A leucine on a β-strand of NikR, the nickel-responsive transcriptional regulator of Methanobacterium spitsbergense, offers a binder both a greasy side chain and a backbone open to hydrogen bonding. Charged residues share its strand, and a helix runs alongside. The binder here is a nanobody that reaches this surface with its three CDR loops.

Target: MSLPTKLLNKFDNMLGDRRYRSRSNGVQDAMKNYIEQYESINEIKGEEVGTIFILYDHHSRVLENIICIQNEYHMYINSVMHTHVTDNQSLEVIIVKGDIKYITNISDKLMGLNGVEEVKLTTILIDSK

Starting nanobody: QVQLQESGGGLVMTGGSLRLSCAVSGRTRSVLNAAWFRQAPGKEREFVSGMNWYTGTTYSADSVKDRFTISRDKTKNTVYLQMNSLKPEDTAVYYCAAALEAFNLKKQDESRYAYWGQGTQVTVSS

In silico complex, binder last:
Amino acid sequence: MSLPTKLLNKFDNMLGDRRYRSRSNGVQDAMKNYIEQYESINEIKGEEVGTIFILYDHHSRVLENIICIQNEYHMYINSVMHTHVTDNQSLEVIIVKGDIKYITNISDKLMGLNGVEEVKLTTILIDSK
Amino acid sequence: QVQLQESGGGLVMTGGSLRLSCAVSGRTRSVLNAAWFRQAPGKEREFVSGMNWYTGTTYSADSVKDRFTISRDKTKNTVYLQMNSLKPEDTAVYYCAAALEAFNLKKQDESRYAYWGQGTQVTVSS
């Protein structure tokens, strides 16, 4: 692969400043970042796996609404774990898998419910190849 | 590794407007929430406005909600803060922040945001 000398020199200087172990590692990261930007702009889908933590007041009637949301998005929900945390609070942990847009919609809807004290979504991108 | 770089700060007259920009680079698909914070001299850093990266849901502090608007450009991975009707009390260093978690934006704790920009100075003069 042939590259302009000025560009390559700038790239090599940046790799040194950022302490990359090799030019190959630097190029790999640059390509990954570029591909991610392209996919974000073009809405090319990757599959995400995530957890949604839901802390709620189990003396409120919010559980019915939580279940409704879970049923609406049942195709993205792999498992649900429920436990009492305190006398007044319950925790649900939901394992989700799918397109990040739909997973984020689940958490956003849960955040809007009265009686839900905390929602936290964390995700990991799974490369299908 | 997410990198944030603010721009657009400066000196502006009372009543004026500025738009701050925050370029987000690196592993941008990992970002789930973004926000603007500010720190005036001698004060603690405070939440200004935040948004969910994918749904576009926003929330702004009461002191600015009728004057400041957070938005983003999906094509450039850039977050904006449009500041209108600026007042001297808006003088501060403005920071862009990103979180790898999605949470209720009313939770304004800065500890929820893992990545921060260097800040850009906004000075509002009379």

All structures and effects on binding are a prediction model's presumably reasonable guesses, and none has been measured. Numbering is sequential along each chain and follows no antibody scheme. Edits are always to the binder, and each candidate is compared with the parent, the best design so far.

## Candidate 1

Q: What follows from Y54T and F103L? Y54 in CDR2 rests on target I100 and T104, while F103 in CDR3 grazes target M111, E118 and V119.

A: Predicted binding is sharply reduced, and no reliable complex emerges. Smaller side chains may cover the helix poorly, though either edit could be responsible.

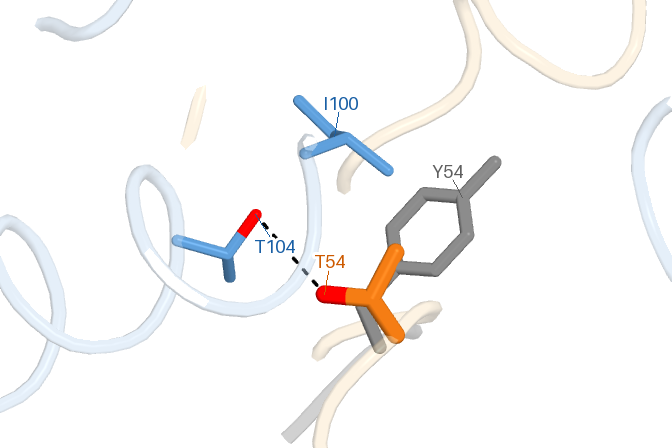
Y54T near target I100 and T104, with the old side chain gray, the new one orange and target residues blue. Dashes in these pictures mark polar contacts in a single prediction; the text goes by what most predictions agree on, which may be fewer bonds.

## Candidate 2

Q: How do G26I and E101I fare? G26 in CDR1 brushes target N33, and E101 in CDR3 lies against target K120.

A: Predicted affinity falls steeply, leaving the binder's placement uncertain. Isoleucine cannot complement the lysine's charge, and replacing glycine may also strain CDR1.

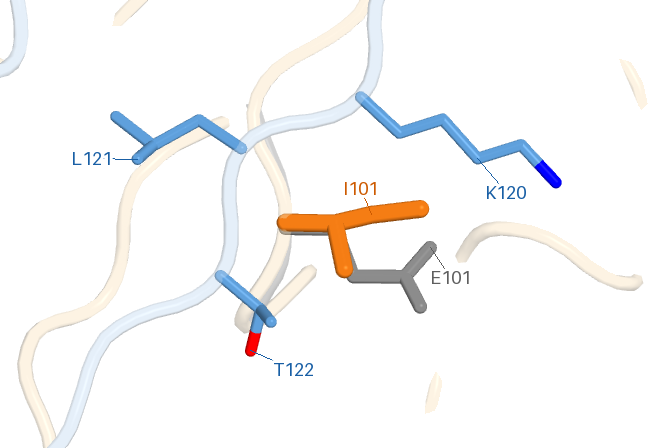
E101I beside target K120, L121 and T122.

## Candidate 3

Q: Binder A102 sits against target L121, their backbones hydrogen bonded, and binder F103 skims target M111, E118 and V119. What do A102D and F103Y do?

A: They greatly reduce predicted binding, with no dependable pose to inspect. Burying a carboxylate beside leucine is plausibly costly, but the tyrosine may contribute.

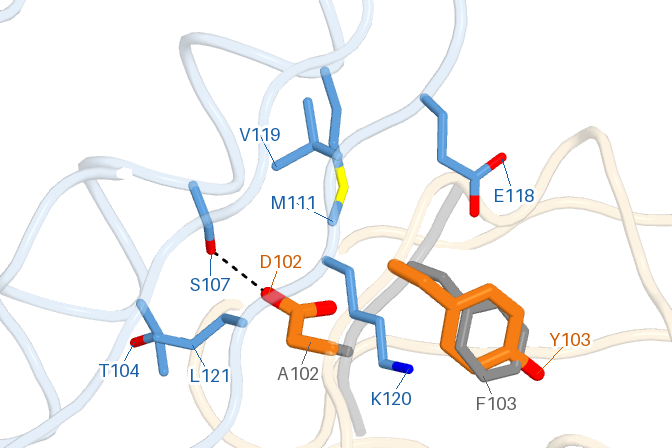
A102D and F103Y among target residues including M111, V119 and L121.

## Candidate 4

Q: What about R29W and L32M in CDR1? R29 forms salt bridges with target E39 and E48 and leans on L125, while L32 contacts target I100 and L121.

A: Predicted affinity drops far below the parent's, and the binder finds no clear position. Tryptophan cannot replace arginine's pairing with glutamates, which may explain part of the loss.

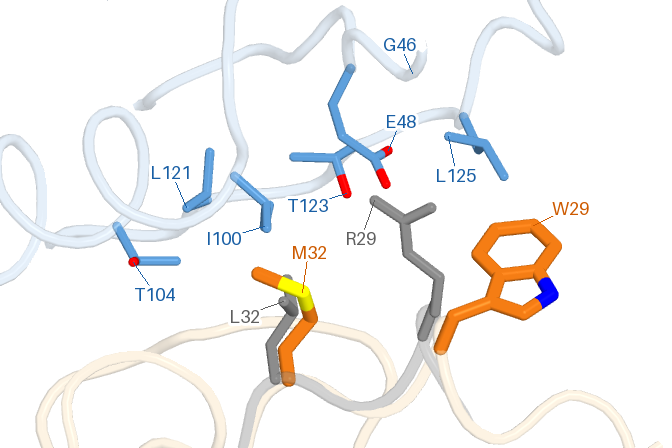
R29W and L32M with target E48, I100, L121 and L125.

## Candidate 5

Q: Binder T57 hydrogen bonds to target D108, and binder E101 rests on target K120. What happens with T57R and E101T?

A: Predicted binding is reduced. R57 makes a salt bridge with target D108, but T101 only brushes target L121 and T122. Losing the lysine contact may outweigh the new charge pair.

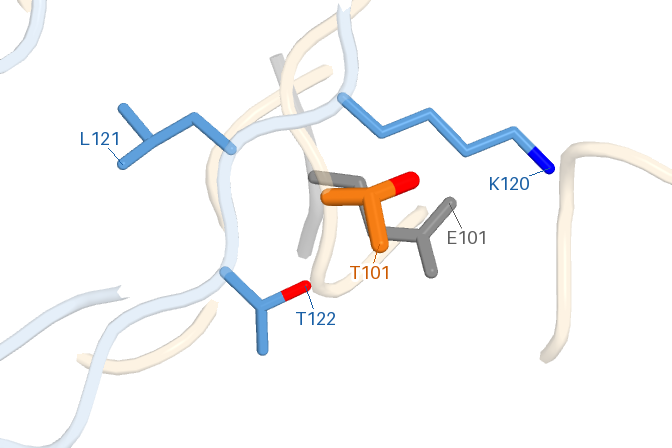
E101T near target K120, L121 and T122.

## Candidate 6

Q: What comes of N52L, Y54L, E101D and N104L? In CDR2, N52 grazes target T104 and Y54 covers target I100 and T104. In CDR3, E101 meets target K120 and N104 lightly contacts target M111 and V119.

A: There is a large fall in predicted affinity, and no trustworthy pose. Aspartate keeps glutamate's charge with less reach, but its effect cannot be separated from those of the leucines.

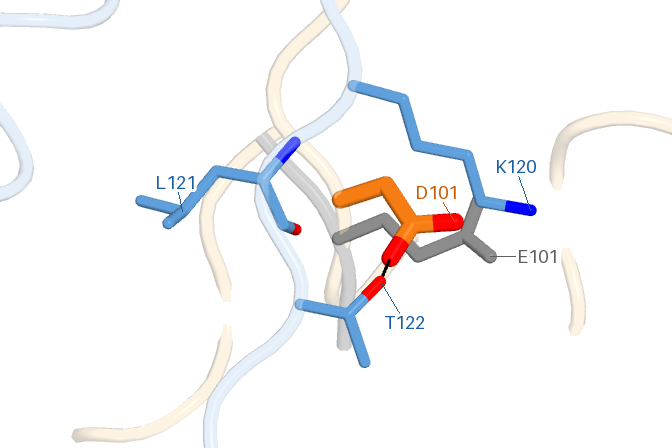
E101D alongside target K120, L121 and T122.

## Candidate 7

Q: How does the design respond to T28H and E101K? T28 just reaches target E36, and E101 lies along target K120.

A: Predicted binding is strongly reduced, with the complex unresolved. Repulsion between the new lysine and the target's is a reasonable suspect, although the histidine is not tested alone.

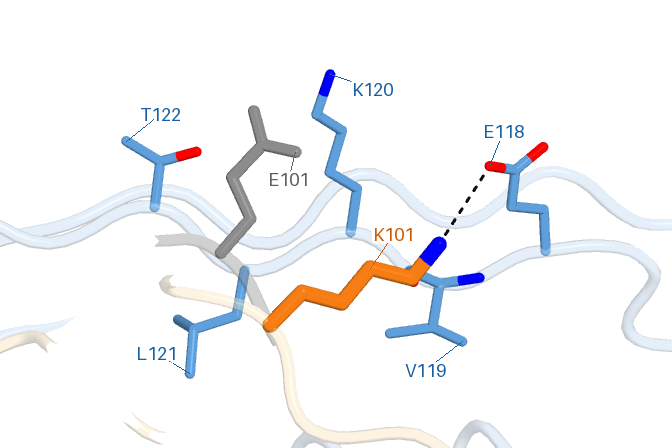
E101K by the target strand from E118 to T122.

## Candidate 8

Q: What do R27I, T57S, E101N and F103W do together? R27 skims target N33 and E36, T57 hydrogen bonds to target D108, E101 contacts target K120, and F103 grazes target M111, E118 and V119.

A: Predicted affinity falls sharply, and no convincing arrangement appears. CDR3 loses a charge and gains a bulkier ring, either of which might disturb its fit, but the cause remains open.

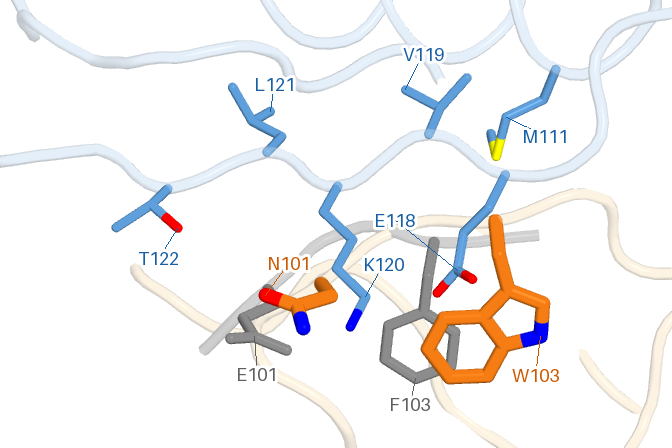
E101N and F103W with target M111 and the strand around K120.

## Candidate 9

Q: What is the effect of A102I and F103L? A102 holds the backbone bond to target L121, and F103 has glancing contact with target M111, E118 and V119.

A: Predicted binding is much reduced, without a credible pose. Isoleucine branches close to the backbone and might crowd that bond, or the loop may need its phenylalanine.

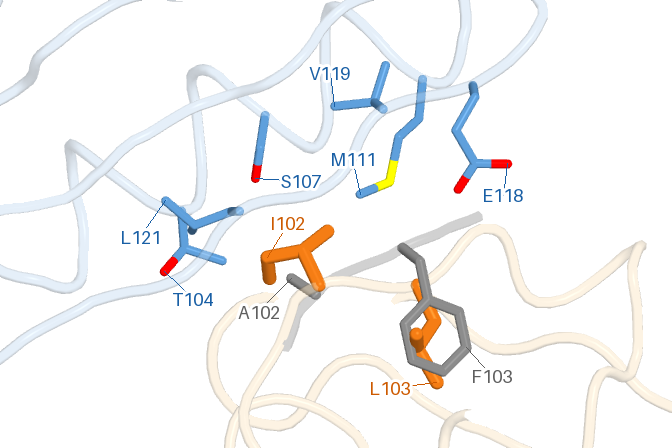
A102I and F103L in an overlay of the designs, near target T104, M111 and L121.

## Candidate 10

Q: Binder R29 pairs with target E39 and E48 and touches L125, while binder T55 sits on target T104 and D108. Where do R29N and T55R lead?

A: To a steep fall in predicted affinity and an uncertain placement. Asparagine cannot form the salt bridges, and arginine may be too large for the threonine's place on the helix. The starting design is still the parent.

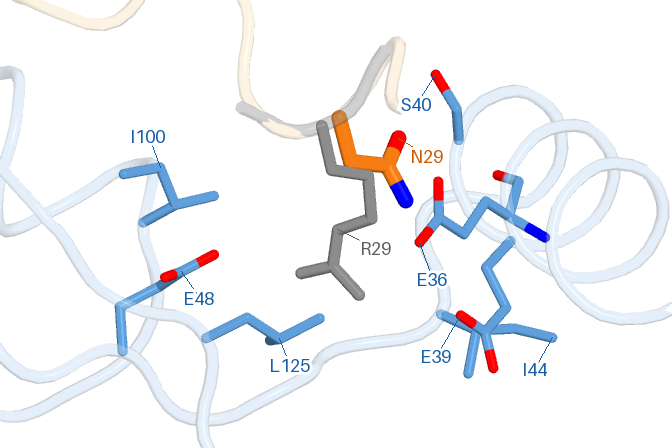
R29N in an overlay of the designs, near target E39, E48 and L125.

## Candidate 11

Q: What changes with A102M and N104D? A102 contacts target L121 through packing and a backbone bond, and N104 brushes target M111 and V119.

A: Predicted binding is improved, and this becomes the parent. In a shifted pose, M102 keeps the backbone bond and nestles against target T104, S107, D108, M111 and L121, while D104 rests on target M111. A flexible, unbranched methionine seems suited to the space between strand and helix, though the gain belongs to the pair of edits.

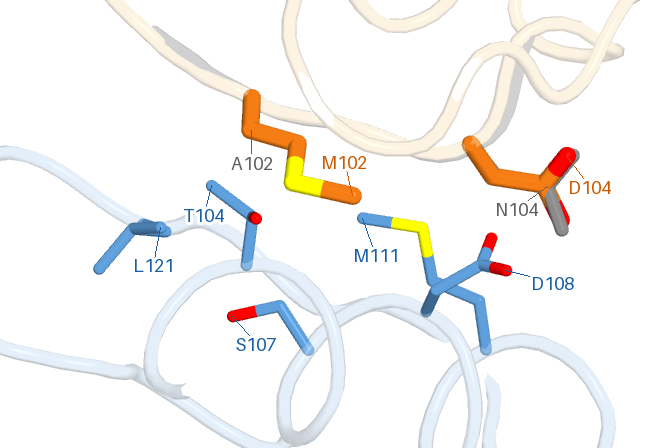
A102M and N104D in an overlay of the designs, with target T104, S107, D108, M111 and L121.

## Candidate 12

Q: How do S30R and N52H fare? S30 has no steady partner, and N52 now grazes target D108.

A: Predicted affinity rises, and both edits carry forward. The pose shifts again: H52 hydrogen bonds to target D108 and lies against M111, while R30 just reaches target T123. Binder T55 also gains a hydrogen bond to target D108. Histidine may suit this spot because its ring offers both a polar edge and a packing face.

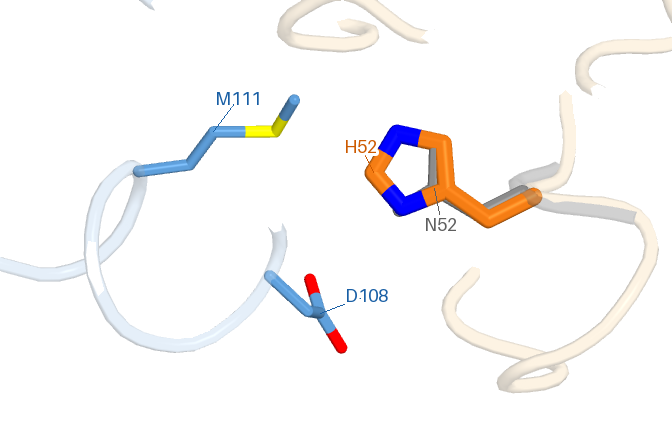
N52H beside target D108 and M111.

## Candidate 13

Q: What results from R30S, T55A, F103N and D104S? R30 skims target T123, T55 contacts target T104 and hydrogen bonds to D108, and F103 and D104 lightly touch target M111 and V119.

A: Predicted binding is heavily reduced, and the pose becomes unreliable. Alanine lacks threonine's hydroxyl and asparagine lacks phenylalanine's ring, so several losses may add up.

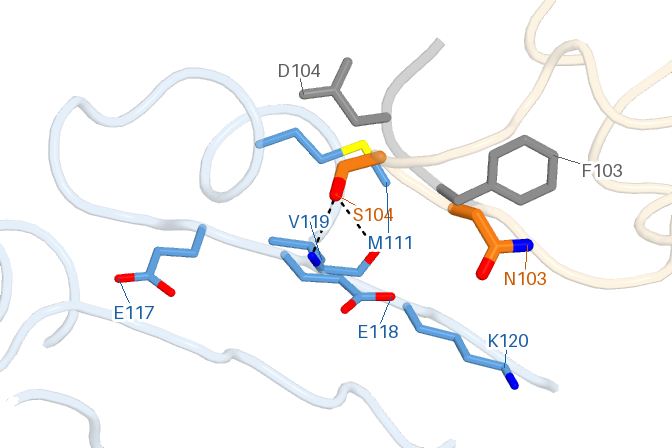
D104S and F103N near target M111 and the strand from E117 to K120.

## Candidate 14

Q: What about L32F, T57S, L100T and D104N? L32 now only grazes target I100, T104, L121 and T123, and T57 hydrogen bonds to target D108. Binder L100 has no steady contact, and D104 brushes target M111 and V119.

A: Predicted binding is improved, making this the parent. F32 settles against target I100, T104 and T123, plausibly filling space that leucine left. S57 keeps its hydrogen bond, and T100 still has no steady partner. The restored N104 contacts target M111 and bonds to the backbone of V119, perhaps because an amide can donate a hydrogen bond where aspartate cannot.

Elsewhere, binder R30 gains a hydrogen bond to target T123, binder E101 a salt bridge with target K120, and binder K107 packing against target E118. No single edit can claim the credit.

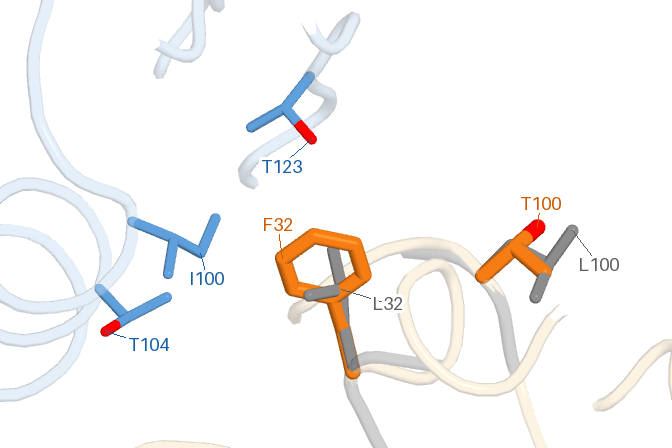
L32F and L100T in an overlay of the designs, with target I100, T104 and T123.

## Candidate 15

Q: Binder Y54 covers target I100 and T104, and binder F103 skims target M111 and V119. What do Y54I and F103Y bring?

A: A large fall in predicted affinity. I54 retains the same partners, Y103 leans on target K120, and binder E101 gains a hydrogen bond to target T122. However, the salt bridges from E101 to target K120 and from R29 to target E48 disappear, as does K107's packing on target E118. The new tyrosine may disturb the pairing at the lysine, or isoleucine may be a poor substitute for a flat ring.

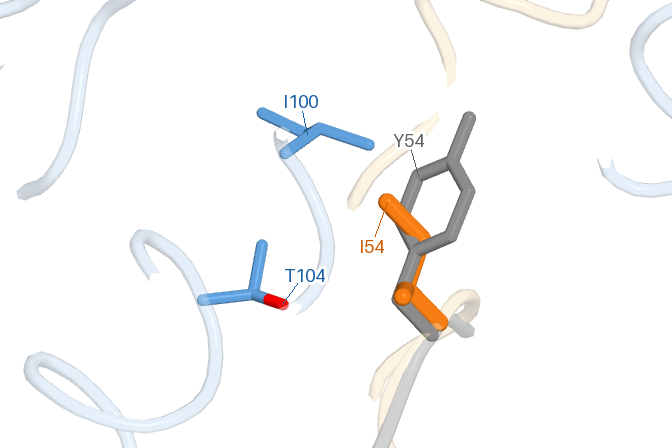
Y54I next to target I100 and T104.

## Candidate 16

Q: What happens with R30L and F32V? In the parent, R30 forms a salt bridge with target E48 and a hydrogen bond to T123, and F32 rests on target I100, T104 and T123.

A: Predicted binding is greatly reduced. L30 merely brushes target L125, and V32 has no steady contact. Binder N104 loses its bond to target V119, while binder K107 trades packing on target E118 for a salt bridge. CDR1 probably misses the charge and reach of the longer side chains.

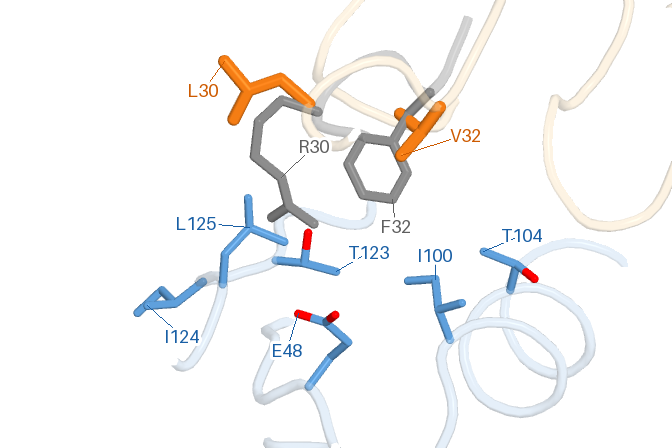
R30L and F32V with target E48, I100, T104, T123 and L125.

## The resulting design

Candidate 14 is the best overall, with predicted binding greatly improved over the start. It carries S30R, L32F, N52H, T57S, L100T and A102M, with position 104 back at asparagine, and its interface is modelled with confidence.

Final nanobody: QVQLQESGGGLVMTGGSLRLSCAVSGRTRRVFNAAWFRQAPGKEREFVSGMHWYTGSTYSADSVKDRFTISRDKTKNTVYLQMNSLKPEDTAVYYCAAATEMFNLKKQDESRYAYWGQGTQVTVSS

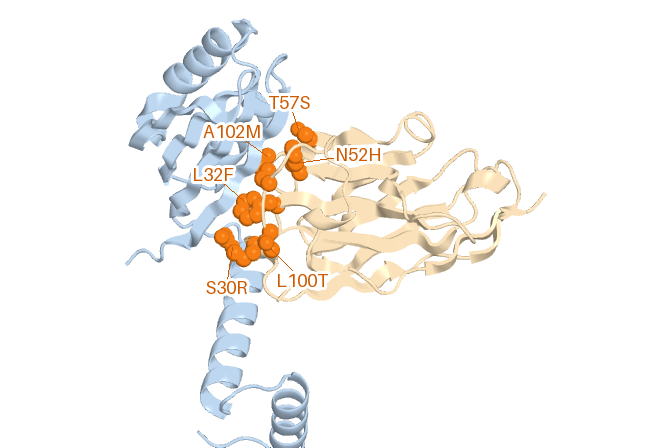
The whole final complex, with the target pale blue, the binder pale orange and side chains that differ from the start as orange spheres.

## What the target wants

At the centre, the predictions favor a backbone hydrogen bond from binder position 102 to target L121, with a long, flexible methionine reaching across to the helix. Target D108 is best served by a cluster of hydrogen bonding side chains: binder H52, T55 and S57. Aromatic rings at binder 32 and 54 cover target I100 and T104, and an amide at binder 104 meets the backbone of target V119. Complementary charges surround this core, with binder R29 and R30 facing target E48, binder E101 facing target K120, and binder K107 and R112 facing target E118.

The predictions argue against aspartate or isoleucine at binder 102, against shrinking binder 30 and 32 together, and against replacing binder R29, Y54, T55, E101 or F103. The light contacts of F103 do not explain why every candidate that changes it loses ground, so it may help shape the loop. Because all edits come in combinations, each of these preferences remains an inference.